# Reading a nanobody interface one edit at a time

The target is the OmpR/PhoB-type domain-containing protein from Streptomyces, and the binder is a nanobody; residues are numbered sequentially along each chain.

Target sequence: MLGRVEWTVDGHPRTIGRRRERLLLGLLLLEMGRPLPMDRLIDLLSDEDERPRSRADLYVNVCRLRASLRRGGADGSVRLVRSGSTYTLTGDPQLVDLHRFTQLVDRAQRGTEPQEVSRLASSALAEWRGAVLEDVASERTRRGVATAFDELLISAQLLRVAAEFKLRNYSSLAAELARLTAEHPEHEMLLAFRAATLYECGRRADALRVLSSARARMAARLGLDLSRGLQDLRGAILRDDPVDHHIFRCGALGAA

Starting nanobody sequence: EVQLVESGGGLVQAGESLRLSCAASGSTFFIYWMGWYRQPPGKQREGVAAIFGNVLIDYAESVKGRFAISKANAKNTVYLQMNSLRPEDTAVYYCKVMKFSYSYWGQGTQVTVSS

Predicted complex (target, then binder):
Amino acid sequence: MLGRVEWTVDGHPRTIGRRRERLLLGLLLLEMGRPLPMDRLIDLLSDEDERPRSRADLYVNVCRLRASLRRGGADGSVRLVRSGSTYTLTGDPQLVDLHRFTQLVDRAQRGTEPQEVSRLASSALAEWRGAVLEDVASERTRRGVATAFDELLISAQLLRVAAEFKLRNYSSLAAELARLTAEHPEHEMLLAFRAATLYECGRRADALRVLSSARARMAARLGLDLSRGLQDLRGAILRDDPVDHHIFRCGALGAA
Amino acid sequence: EVQLVESGGGLVQAGESLRLSCAASGSTFFIYWMGWYRQPPGKQREGVAAIFGNVLIDYAESVKGRFAISKANAKNTVYLQMNSLRPEDTAVYYCKVMKFSYSYWGQGTQVTVSS
């Protein structure tokens, strides 16, 4: 589901059904083991098609999906069950990359040992091969059903970063944070980790440049100065003070 | 969407201990940042302690070595153990959590330390 909706047989990926059946399968897999209302499925398909869809349209798509799962040999691994006005896709969540990702992130955030947290977060990130439903859904549909998972990706990256920072693995972490801040140039916590990591590497001038560039971007795009947390971090770097406790102040998104 | 309930505040004498609790309910899926703030009488709210996941913990300098933050993920609860309390620790204590891009505050619990 992360990137492509496909089935793996003997290490070889295979596509189950047409794009429409894969989209329906993907929507059901998002809520695996939980009832998904028919009206929600109809709304999502209507939004994807940019036209109204009916219950009859859904029944045809479900029928085709069941046939495609049977032909693909997947009907022994997952089952599509109707209960009243709901459909439930049942099966082992560990067969689904998205659910493996989610469970690994949950385990990482519960972990207390930095080495274990880093390992679990890295394993979660290895499951992420692309955006949720990327090959079958429009960006508009994806935003309707997958925004929480895009935010969970950033959370997994932050957990790995925090664990590696605790382990004092600053040299390798600096390269990763350069990529992450390029992808998320206004993400305050990532900026704080990048500046703090560069400082801990003995790259004080580079740390200050990161914060100056962020200030310029925020002024140009948003009309804002750096947050109080980032200003305090900059001050600590200028004074050659310890920086690790300033990172937690940068976690207050939306604080007044 | 997320409701926070603080408890454990009260009146104590200097040198005693208190344990604050903050239980999160509602949409509690994946809360990764939790913290305690306090507002002393007539002063601005200030950060006390924060925990990110379970691996990055930080404290204000004024409470280092006396206070301990922890969390019980199964209960979506964060704790603040406050030892060796001083009269200057008197404040309303607030819990804060972050879920994705959103932050949520508790209503506050009063801690009063008499000399």
């Amino acid at each position: 589901m992360l990137g492509r909706v496909e089935w793996t047989v003997d290490g070889h990926p295979r596509t189950i059904g047409r794009r429409r059946e894969r989209l329906l399968l993907g929507l059901l897999l998002l809520e695996m083991g939980r009832p998904l209302p028919m009206d929600r499925l109809i709304d999502l398909l209507s939004d994807e098609d940019e036209r109204p869809r009916s219950r009859a349209d859904l029944y045809v798509n479900v029928c085709r999906l069941r046939a495609s799962l049977r032909r693909g040999g997947a009907d022994g691994s997952v089952r599509l069950v109707r209960s009243g006005s709901t459909y439930t896709l049942t099966g082992d969540p560990q067969l689904v990359d998205l659910h493996r990702f989610t469970q690994l992130v949950d385990r990482a955030q519960r972990g207390t040992e930095p080495q274990e947290v880093s390992r679990l977060a890295s394993s979660a990130l290895a499951e992420w091969r692309g955006a949720v439903l990327e090959d079958v859904a429009s960006e508009r549909t994806r935003r309707g059903v997958a925004t929480a998972f895009d935010e969970l990706l950033i959370s997994a990256q932050l957990l790995r970063v925090a664990a590696e920072f605790k382990l004092r693995n600053y040299s390798s972490l600096a390269a990763e944070l350069a990529r992450l801040t390029a992808e998320h140039p206004e993400h305050e916590m990532l900026l704080a980790f990048r500046a703090a990591t560069l400082y801990e590497c003995g790259r004080r001038a580079d740390a200050l440049r990161v914060l100056s560039s962020a200030r310029a971007r925020m002024a140009a795009r948003l009309g804002l100065d750096l947050s109080r947390g980032l200003q305090d971090l900059r001050g600590a770097i200028l004074r050659d003070d310890p920086v690790d406790h300033h990172i937690f102040r940068c976690g207050a998104l939306g604080a007044a | 969407e997320v409701q926070l309930v603080e408890s454990g505040g009260g009146l104590v004498q200097a040198g005693e201990s208190l344990r604050l609790s903050c239980a999160a309910s509602g949409s509690t899926f994946f809360i990764y940042w939790m913290g305690w703030y306090r507002q002393p009488p007539g002063k601005q709210r200030e950060g006390v302690a924060a925990i990110f996941g379970n691996v990055l913990i930080d404290y204000a300098e004024s409470v280092k070595g006396r206070f301990a933050i922890s969390k019980a993920n199964a209960k979506n609860t964060v704790y603040l153990q406050m030892n060796s309390l001083r009269p200057e620790d008197t404040a309303v204590y607030y819990c804060k959590v972050m879920k994705f891009s959103y932050s949520y505050w508790g209503q506050g619990t009063q801690v009063t330390v008499s000399s």

Every structure and every binding outcome described here is computed, and nothing has been measured.

## N54D + K96I

What happens when N54 in CDR2 becomes an acid and K96 in CDR3 becomes a greasy isoleucine? The pair ranks worse than the starting design, which therefore remains the working design. Before the edits, the side chain of the binder's N54 hydrogen-bonds to the backbone of the target's R110 and rests against T112, while K96 lies against A252. The model does not settle on a position for either replacement, so the contacts cannot explain the drop. An aspartate near an arginine might even look promising on charge alone, and the result cannot be pinned on one edit.

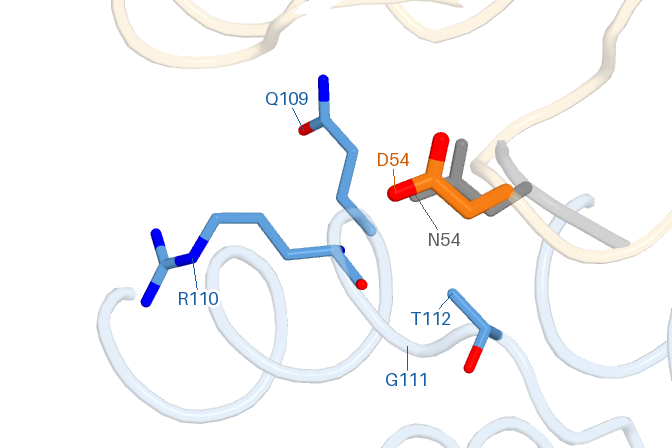
N54D in close-up, with the old side chain in gray, the new one in orange and the target's Q109, R110, G111 and T112 in blue. In every panel, a dashed line is a polar contact in that particular model; only those that persist from model to model count as bonds in the text.

## F30L + G53D

Can F30 in CDR1 give up its ring while G53 in CDR2 gains a charged side chain? This combination is predicted to be strongly damaging, and the working design is unchanged. F30 starts out against the target's L152, and G53 only grazes Q109 and L159. Neither new side chain is placed with confidence. One plausible reading is that leucine covers less surface than phenylalanine while aspartate brings a charge close to the greasy L159, but the trial does not show which edit matters more.

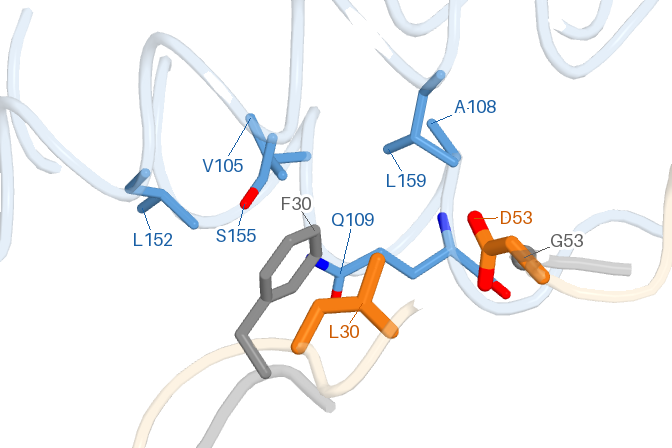
F30L and G53D in close-up, with the target's V105, A108, Q109, L152, S155 and L159.

## M98R

Does M98 in CDR3 need to be greasy, or will a long, positively charged arginine do? The edit ranks about level with the working design, so it is predicted to be tolerated but is not carried forward. M98 sits against the target's G251 and L253; R98 keeps only a light touch on G251. Elsewhere, the binder's F30 picks up a contact with D106. That gain may offset what is lost at 98, which would fit a flat result.

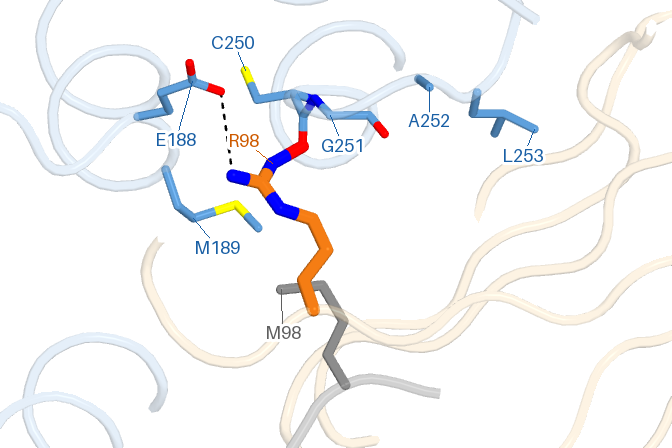
M98R in close-up, with the target's E188, M189, C250, G251, A252 and L253.

## A50M + M98N

What if position 98 becomes a small polar asparagine while A50, in CDR2, grows into methionine? Again there is little to separate the result from the working design, which stays in place. A50 had only skimmed the target's F248, and M50 now lies firmly against it. At 98, the contacts with G251 and L253 give way to a hydrogen bond from the asparagine side chain to the backbone of G251. The binder's F30 also reaches D106, and Y32 reaches S155. These extra contacts bring no predicted advantage; perhaps they merely make up for the lost methionine.

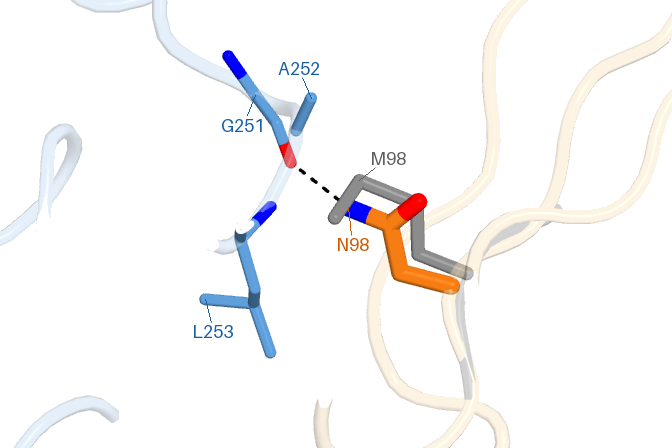
M98N in close-up, with the target's G251, A252 and L253.

## V55F

Is there room for a larger, aromatic side chain at position 55 in CDR2? This single edit ranks better than the starting design and becomes the new working design. V55 touches the target's V117 and A162. F55 keeps both and adds P114, A163 and K166, while the binder's Y37 gains a contact with A252. Because nothing else was changed, the improvement belongs to this edit, and the likely reason is simple: a bigger greasy side chain covers more of a mostly greasy patch.

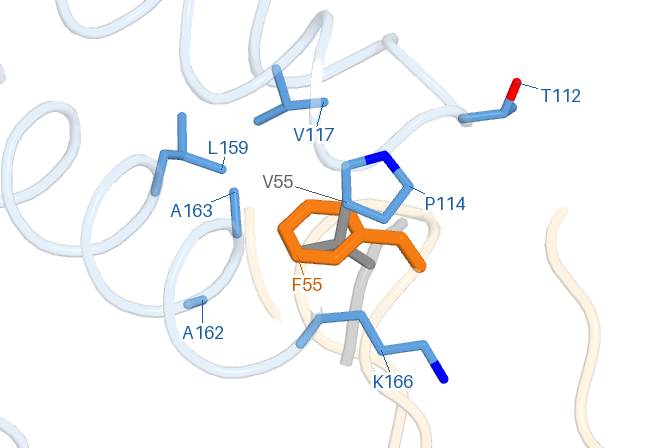
V55F in close-up, with the target's T112, P114, V117, L159, A162, A163 and K166.

## N54W + D58I

With F55 in place, would its neighbour N54 do better as a tryptophan, with D58 turned into isoleucine as well? The pair ranks far worse, and the V55F design is kept. In that design, N54's side chain hydrogen-bonds to the backbone of the target's Q109, R110 and G111 and also rests against T112. D58, also in CDR2, lies against H245 and F248. The model finds no dependable position for either new side chain. Tryptophan cannot replace asparagine's full set of polar contacts, which may be part of the problem, though D58I could share the blame.

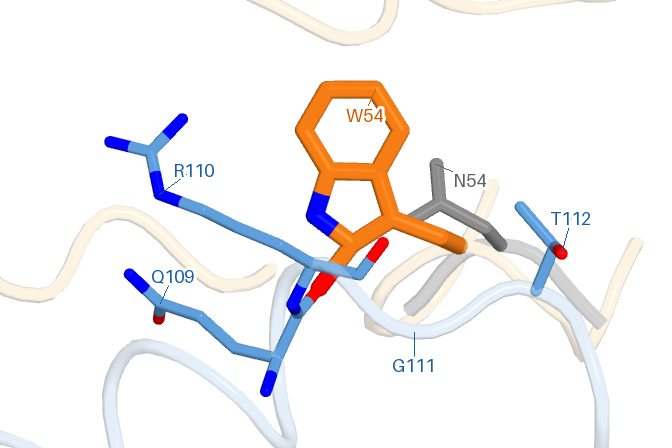
N54W in close-up, with the target's Q109, R110, G111 and T112.

## F29L + F100G

Could the interface spare two aromatic rings, trimming F29 in CDR1 to leucine and F100 in CDR3 to glycine? The double edit is predicted to bind much more tightly, and it joins V55F in the working design. F29 had rested against the target's L152, which L29 only brushes. F100 had covered E151 and L152; G100 instead uses its backbone to hydrogen-bond to S155 and H187. Around them, F30 gains T102 and a backbone hydrogen bond to S155, and Y32 gains L159. Some contacts at N54 and L56 disappear. Removing bulk may let the loops sit closer, but the two edits arrive together and neither can claim the gain.

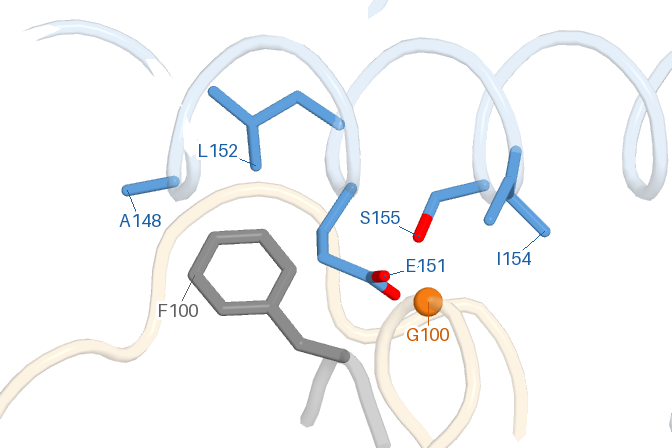
F100G in close-up, with the target's A148, E151, L152, I154 and S155.

## F30G + G100F

What if the ring returns at position 100 and is removed from position 30 instead? The swap ranks worse, so G100 and F30 both stay. F30 had contacted the target's T102, V105 and L152, and G30 keeps no side chain to do so, although its backbone hydrogen-bonds to Q109 and S155. F100 regains E151 and L152 but gives up the backbone hydrogen bonds that G100 made to S155 and H187. L29 moves onto V105 and L152, yet this does not appear to make up for the missing F30 ring. The trial cannot say how much each half costs.

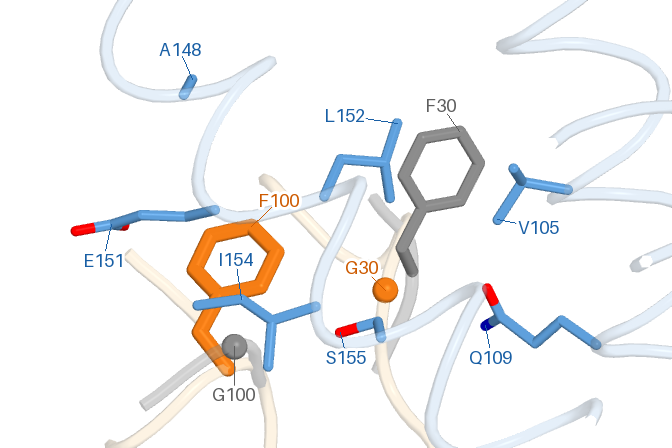
F30G and G100F in close-up, with the target's V105, Q109, A148, E151, L152, I154 and S155.

## W33Y + D58S

Can W33 in CDR1 become the smaller tyrosine while D58 in CDR2 loses its charge to serine? This pair ranks better, and both edits enter the working design. W33 had been resting against the target's M189. Y33 keeps that contact, adds F248 and makes a side-chain hydrogen bond to the backbone of F248. S58 holds on to F248 but lets go of H245. Farther out, the binder's Q44 and R45 now engage R228, while F52 loses L158 and L159. Tyrosine's mix of ring and hydroxyl seems well matched to this spot, but the share owed to D58S is unknown.

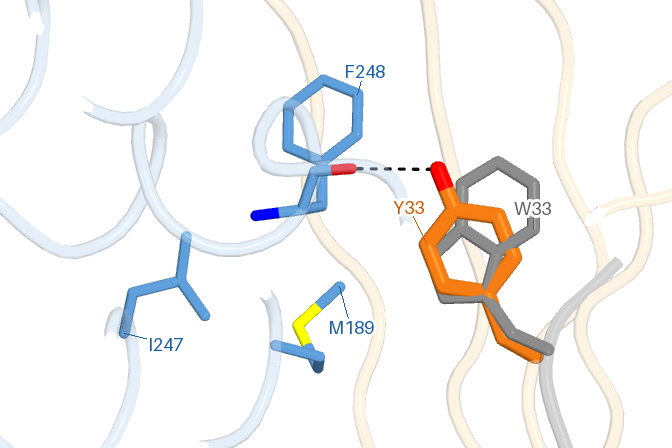
W33Y in close-up, with the target's M189, I247 and F248.

## K99R

Does it matter which positively charged side chain sits at position 99 in CDR3? Swapping lysine for arginine ranks worse, so K99 stays. The local change is small: K99 lightly touches the target's E151, L152 and S155, and R99 loses the touch on E151. Other shifts are mixed. F52 regains L158 and L159, and N54 regains its hydrogen bond to the backbone of R110, while Q44 and R45 lose R228 and F30 loses S155. Charge is preserved, so it does not account for the result, and the contacts give no clear explanation either.

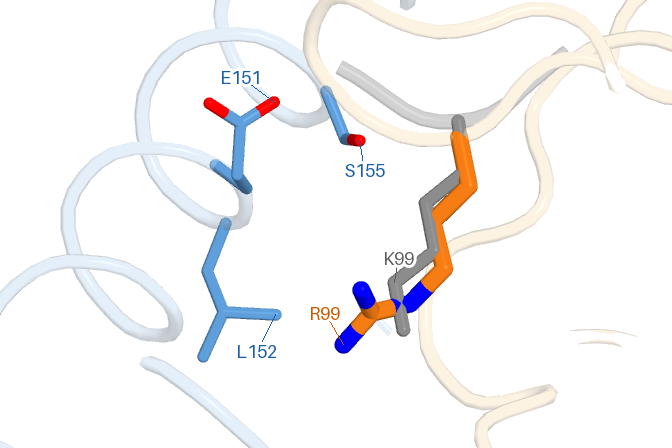
K99R in close-up, with the target's E151, L152 and S155.

## I31Q + F52W

Would a larger ring at F52 in CDR2 help, alongside a polar glutamine for I31 in CDR1? Together these edits are predicted to be severely damaging, and the working design does not change. Surprisingly, the edited positions look almost untouched: W52 meets the same target residues as F52, namely A162, M189, F193 and F248, and position 31 still only grazes Q109. The losses are at neighbouring binder residues, where L29 leaves T102, F30 leaves S155 and Y33 leaves M189. The extra bulk of tryptophan may disturb its surroundings, but that is a guess, and I31Q may contribute.

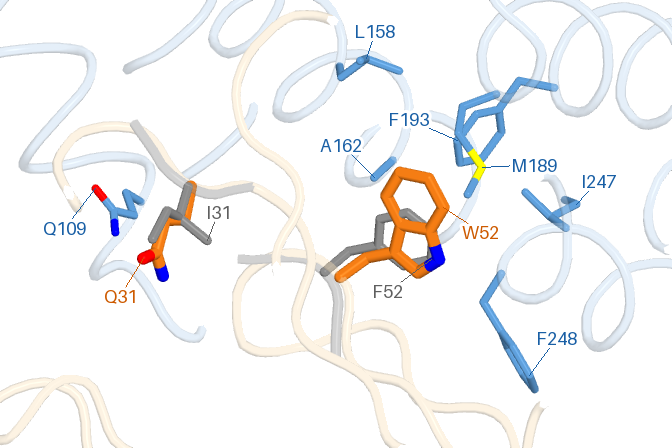
F52W and I31Q in close-up, with the target's Q109, L158, A162, M189, F193, I247 and F248.

## Y33I + S101A

How much do the polar groups of Y33 and of S101, in CDR3, contribute? Replacing both with greasy side chains ranks far worse, so both originals remain. I33 still lies against the target's M189 but loses F248 altogether, including the hydrogen bond to its backbone. S101 had hydrogen-bonded to E151 through both its backbone and its side chain, and A101 merely brushes E151 and H187. K96 gains contact with A252, which is evidently not enough. Lost hydrogen bonds at both sites offer a reasonable explanation, though not a way to divide the cost.

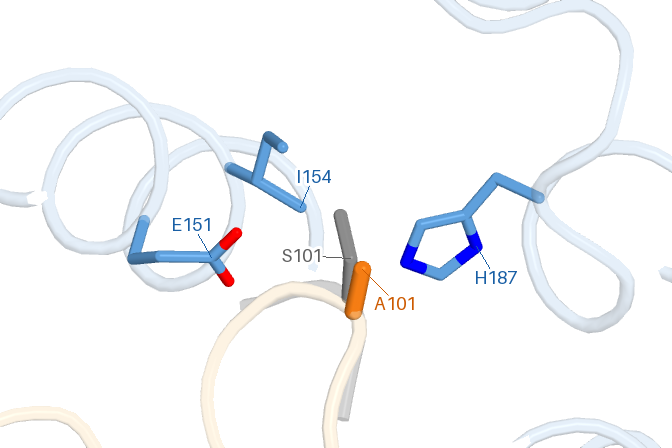
S101A in close-up, with the target's E151, I154 and H187.

## T28H

Does T28, at the edge of CDR1, have room to become histidine? This lone edit ranks worse, and threonine is kept. T28 has only a slight contact with the target's Q109, and H28 has no lasting contact at all. Nearby, L29 loses D106 and F30 loses S155, while F52, N54 and L56 each gain a contact elsewhere. A bulkier ring may unsettle the CDR1 residues beside it, but the contacts are too mixed to be sure.

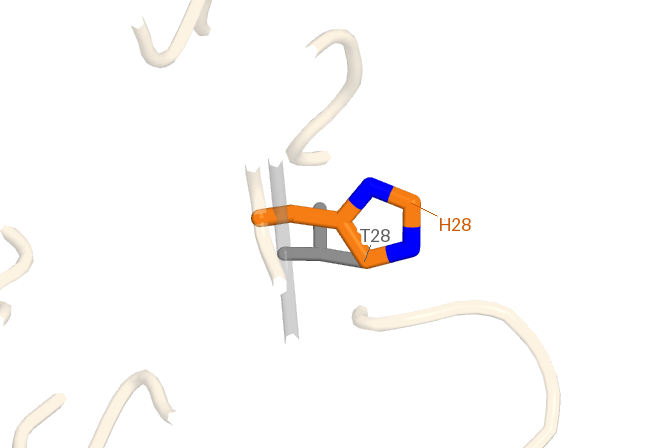
T28H in close-up, where no target residue is near enough to be drawn.

## L29K + Y59H

Could a lysine at position 29 make use of the target's nearby acid, D106, with Y59 in CDR2 changed to histidine? The pair ranks worse, leaving L29 and Y59 in place. L29 rests against T102 and D106. K29 does not pair with D106 in the model and only skims T102 and L152. Y59's slight contacts with H245 and F248 vanish in H59. F30 shifts towards D106 but lets go of F101 and S155. Lysine's charge probably sits less comfortably than leucine among these CDR1 contacts, with Y59H an unresolved second factor.

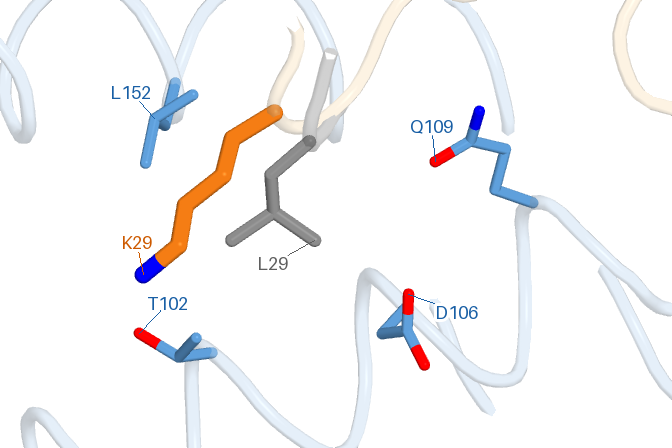
L29K in close-up, with the target's T102, D106, Q109 and L152.

## S101E + S103P

If S101 hydrogen-bonds to the target, would a longer, acidic side chain there do more, with a rigid proline at S103? The double edit is predicted to weaken binding greatly and is not kept. E101 loses both hydrogen bonds to the target's E151 and lies against I154 and H187 instead. P103 makes a firmer contact with L253 than serine did. N54 gains hydrogen bonds to the backbone of Q109 and R110, but Q44 loses R228. Placing one acid near another is likely to be unfavourable, though proline's stiffness could also matter.

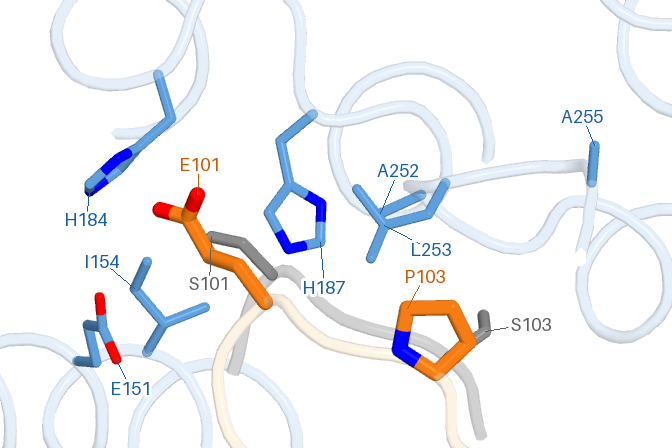
S101E and S103P in close-up, with the target's E151, I154, H184, H187, A252, L253 and A255.

## L56E + S103K

Can new charge pairs improve the interface, using glutamate at L56 in CDR2 and lysine at S103 in CDR3? Both pairs form in the model, yet the design ranks worse and the edits are dropped. E56 makes a salt bridge with the target's K166 and touches F248, but gives up the contact L56 had with A162. K103 makes a salt bridge with E188. Meanwhile L29 loses T102, F30 loses S155 and Y33 loses M189. The new charge pairs apparently do not repay the lost greasy contacts, and the trial does not separate the two edits.

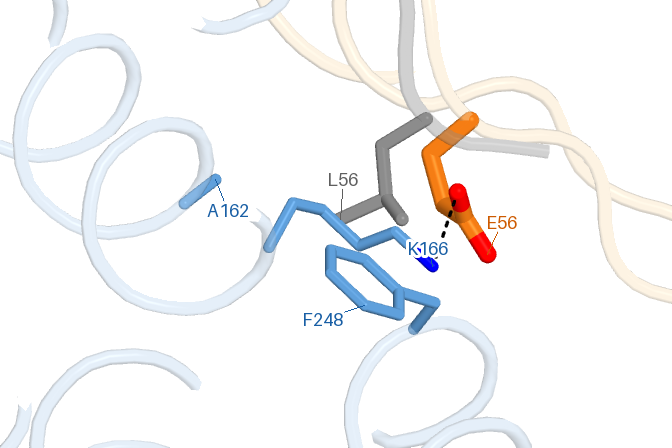
L56E in close-up, with the target's A162, K166 and F248.

## The design that comes out on top

The best design overall is the one reached at W33Y + D58S. It carries F29L, W33Y, V55F, D58S and F100G, and it ranks far better than the starting nanobody.

Final nanobody sequence: EVQLVESGGGLVQAGESLRLSCAASGSTLFIYYMGWYRQPPGKQREGVAAIFGNFLISYAESVKGRFAISKANAKNTVYLQMNSLRPEDTAVYYCKVMKGSYSYWGQGTQVTVSS

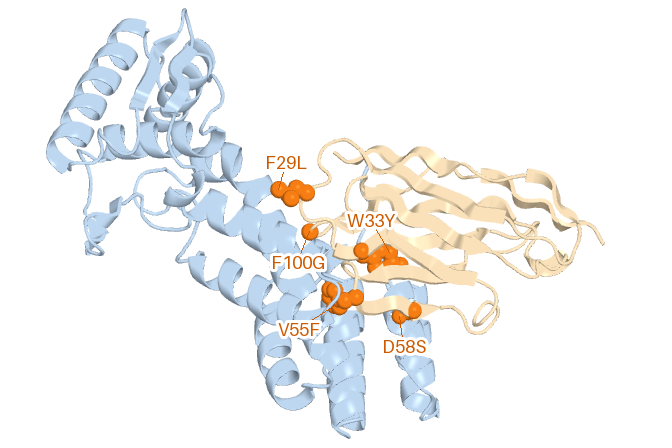
The whole final complex, with the target in pale blue, the binder in pale orange and the side chains that differ from the start shown as orange spheres.

## What this target wants from a binder

The predictions favor a largely greasy, aromatic surface supported by a few well-placed hydrogen bonds. The clearest lesson is at position 55, where phenylalanine alone improves on valine by covering the target's patch around V117, A162 and A163.

In CDR1, the predictions favor leucine at 29, phenylalanine at 30 and tyrosine at 33. Leucine and glycine at 30, lysine at 29 and isoleucine at 33 all appear in losing pairs, so the preferences are consistent but not isolated. T28 is better left alone, since histidine there ranks worse by itself.

In CDR2, phenylalanine at 52 and leucine at 56 look worth keeping, and so does asparagine at 54, whose side chain can reach the target's backbone near R110. Position 58 does well with serine in a winning pair and poorly with isoleucine in a losing one.

In CDR3, small residues seem to suit positions 100 and 101: glycine, which leaves its backbone free to hydrogen-bond to S155 and H187, and serine, which hydrogen-bonds to E151. Neither alanine nor glutamate keeps that serine's hydrogen bonds. Lysine is preferred to arginine at 99, for reasons that remain unclear, while position 98 tolerates quite different side chains.

What to avoid, on these predictions, is trading greasy contact for charge, even when a salt bridge forms, and adding bulk without checking its neighbours. A larger ring helps at 55, but tryptophan at 52 or 54 appears only in designs that rank far worse.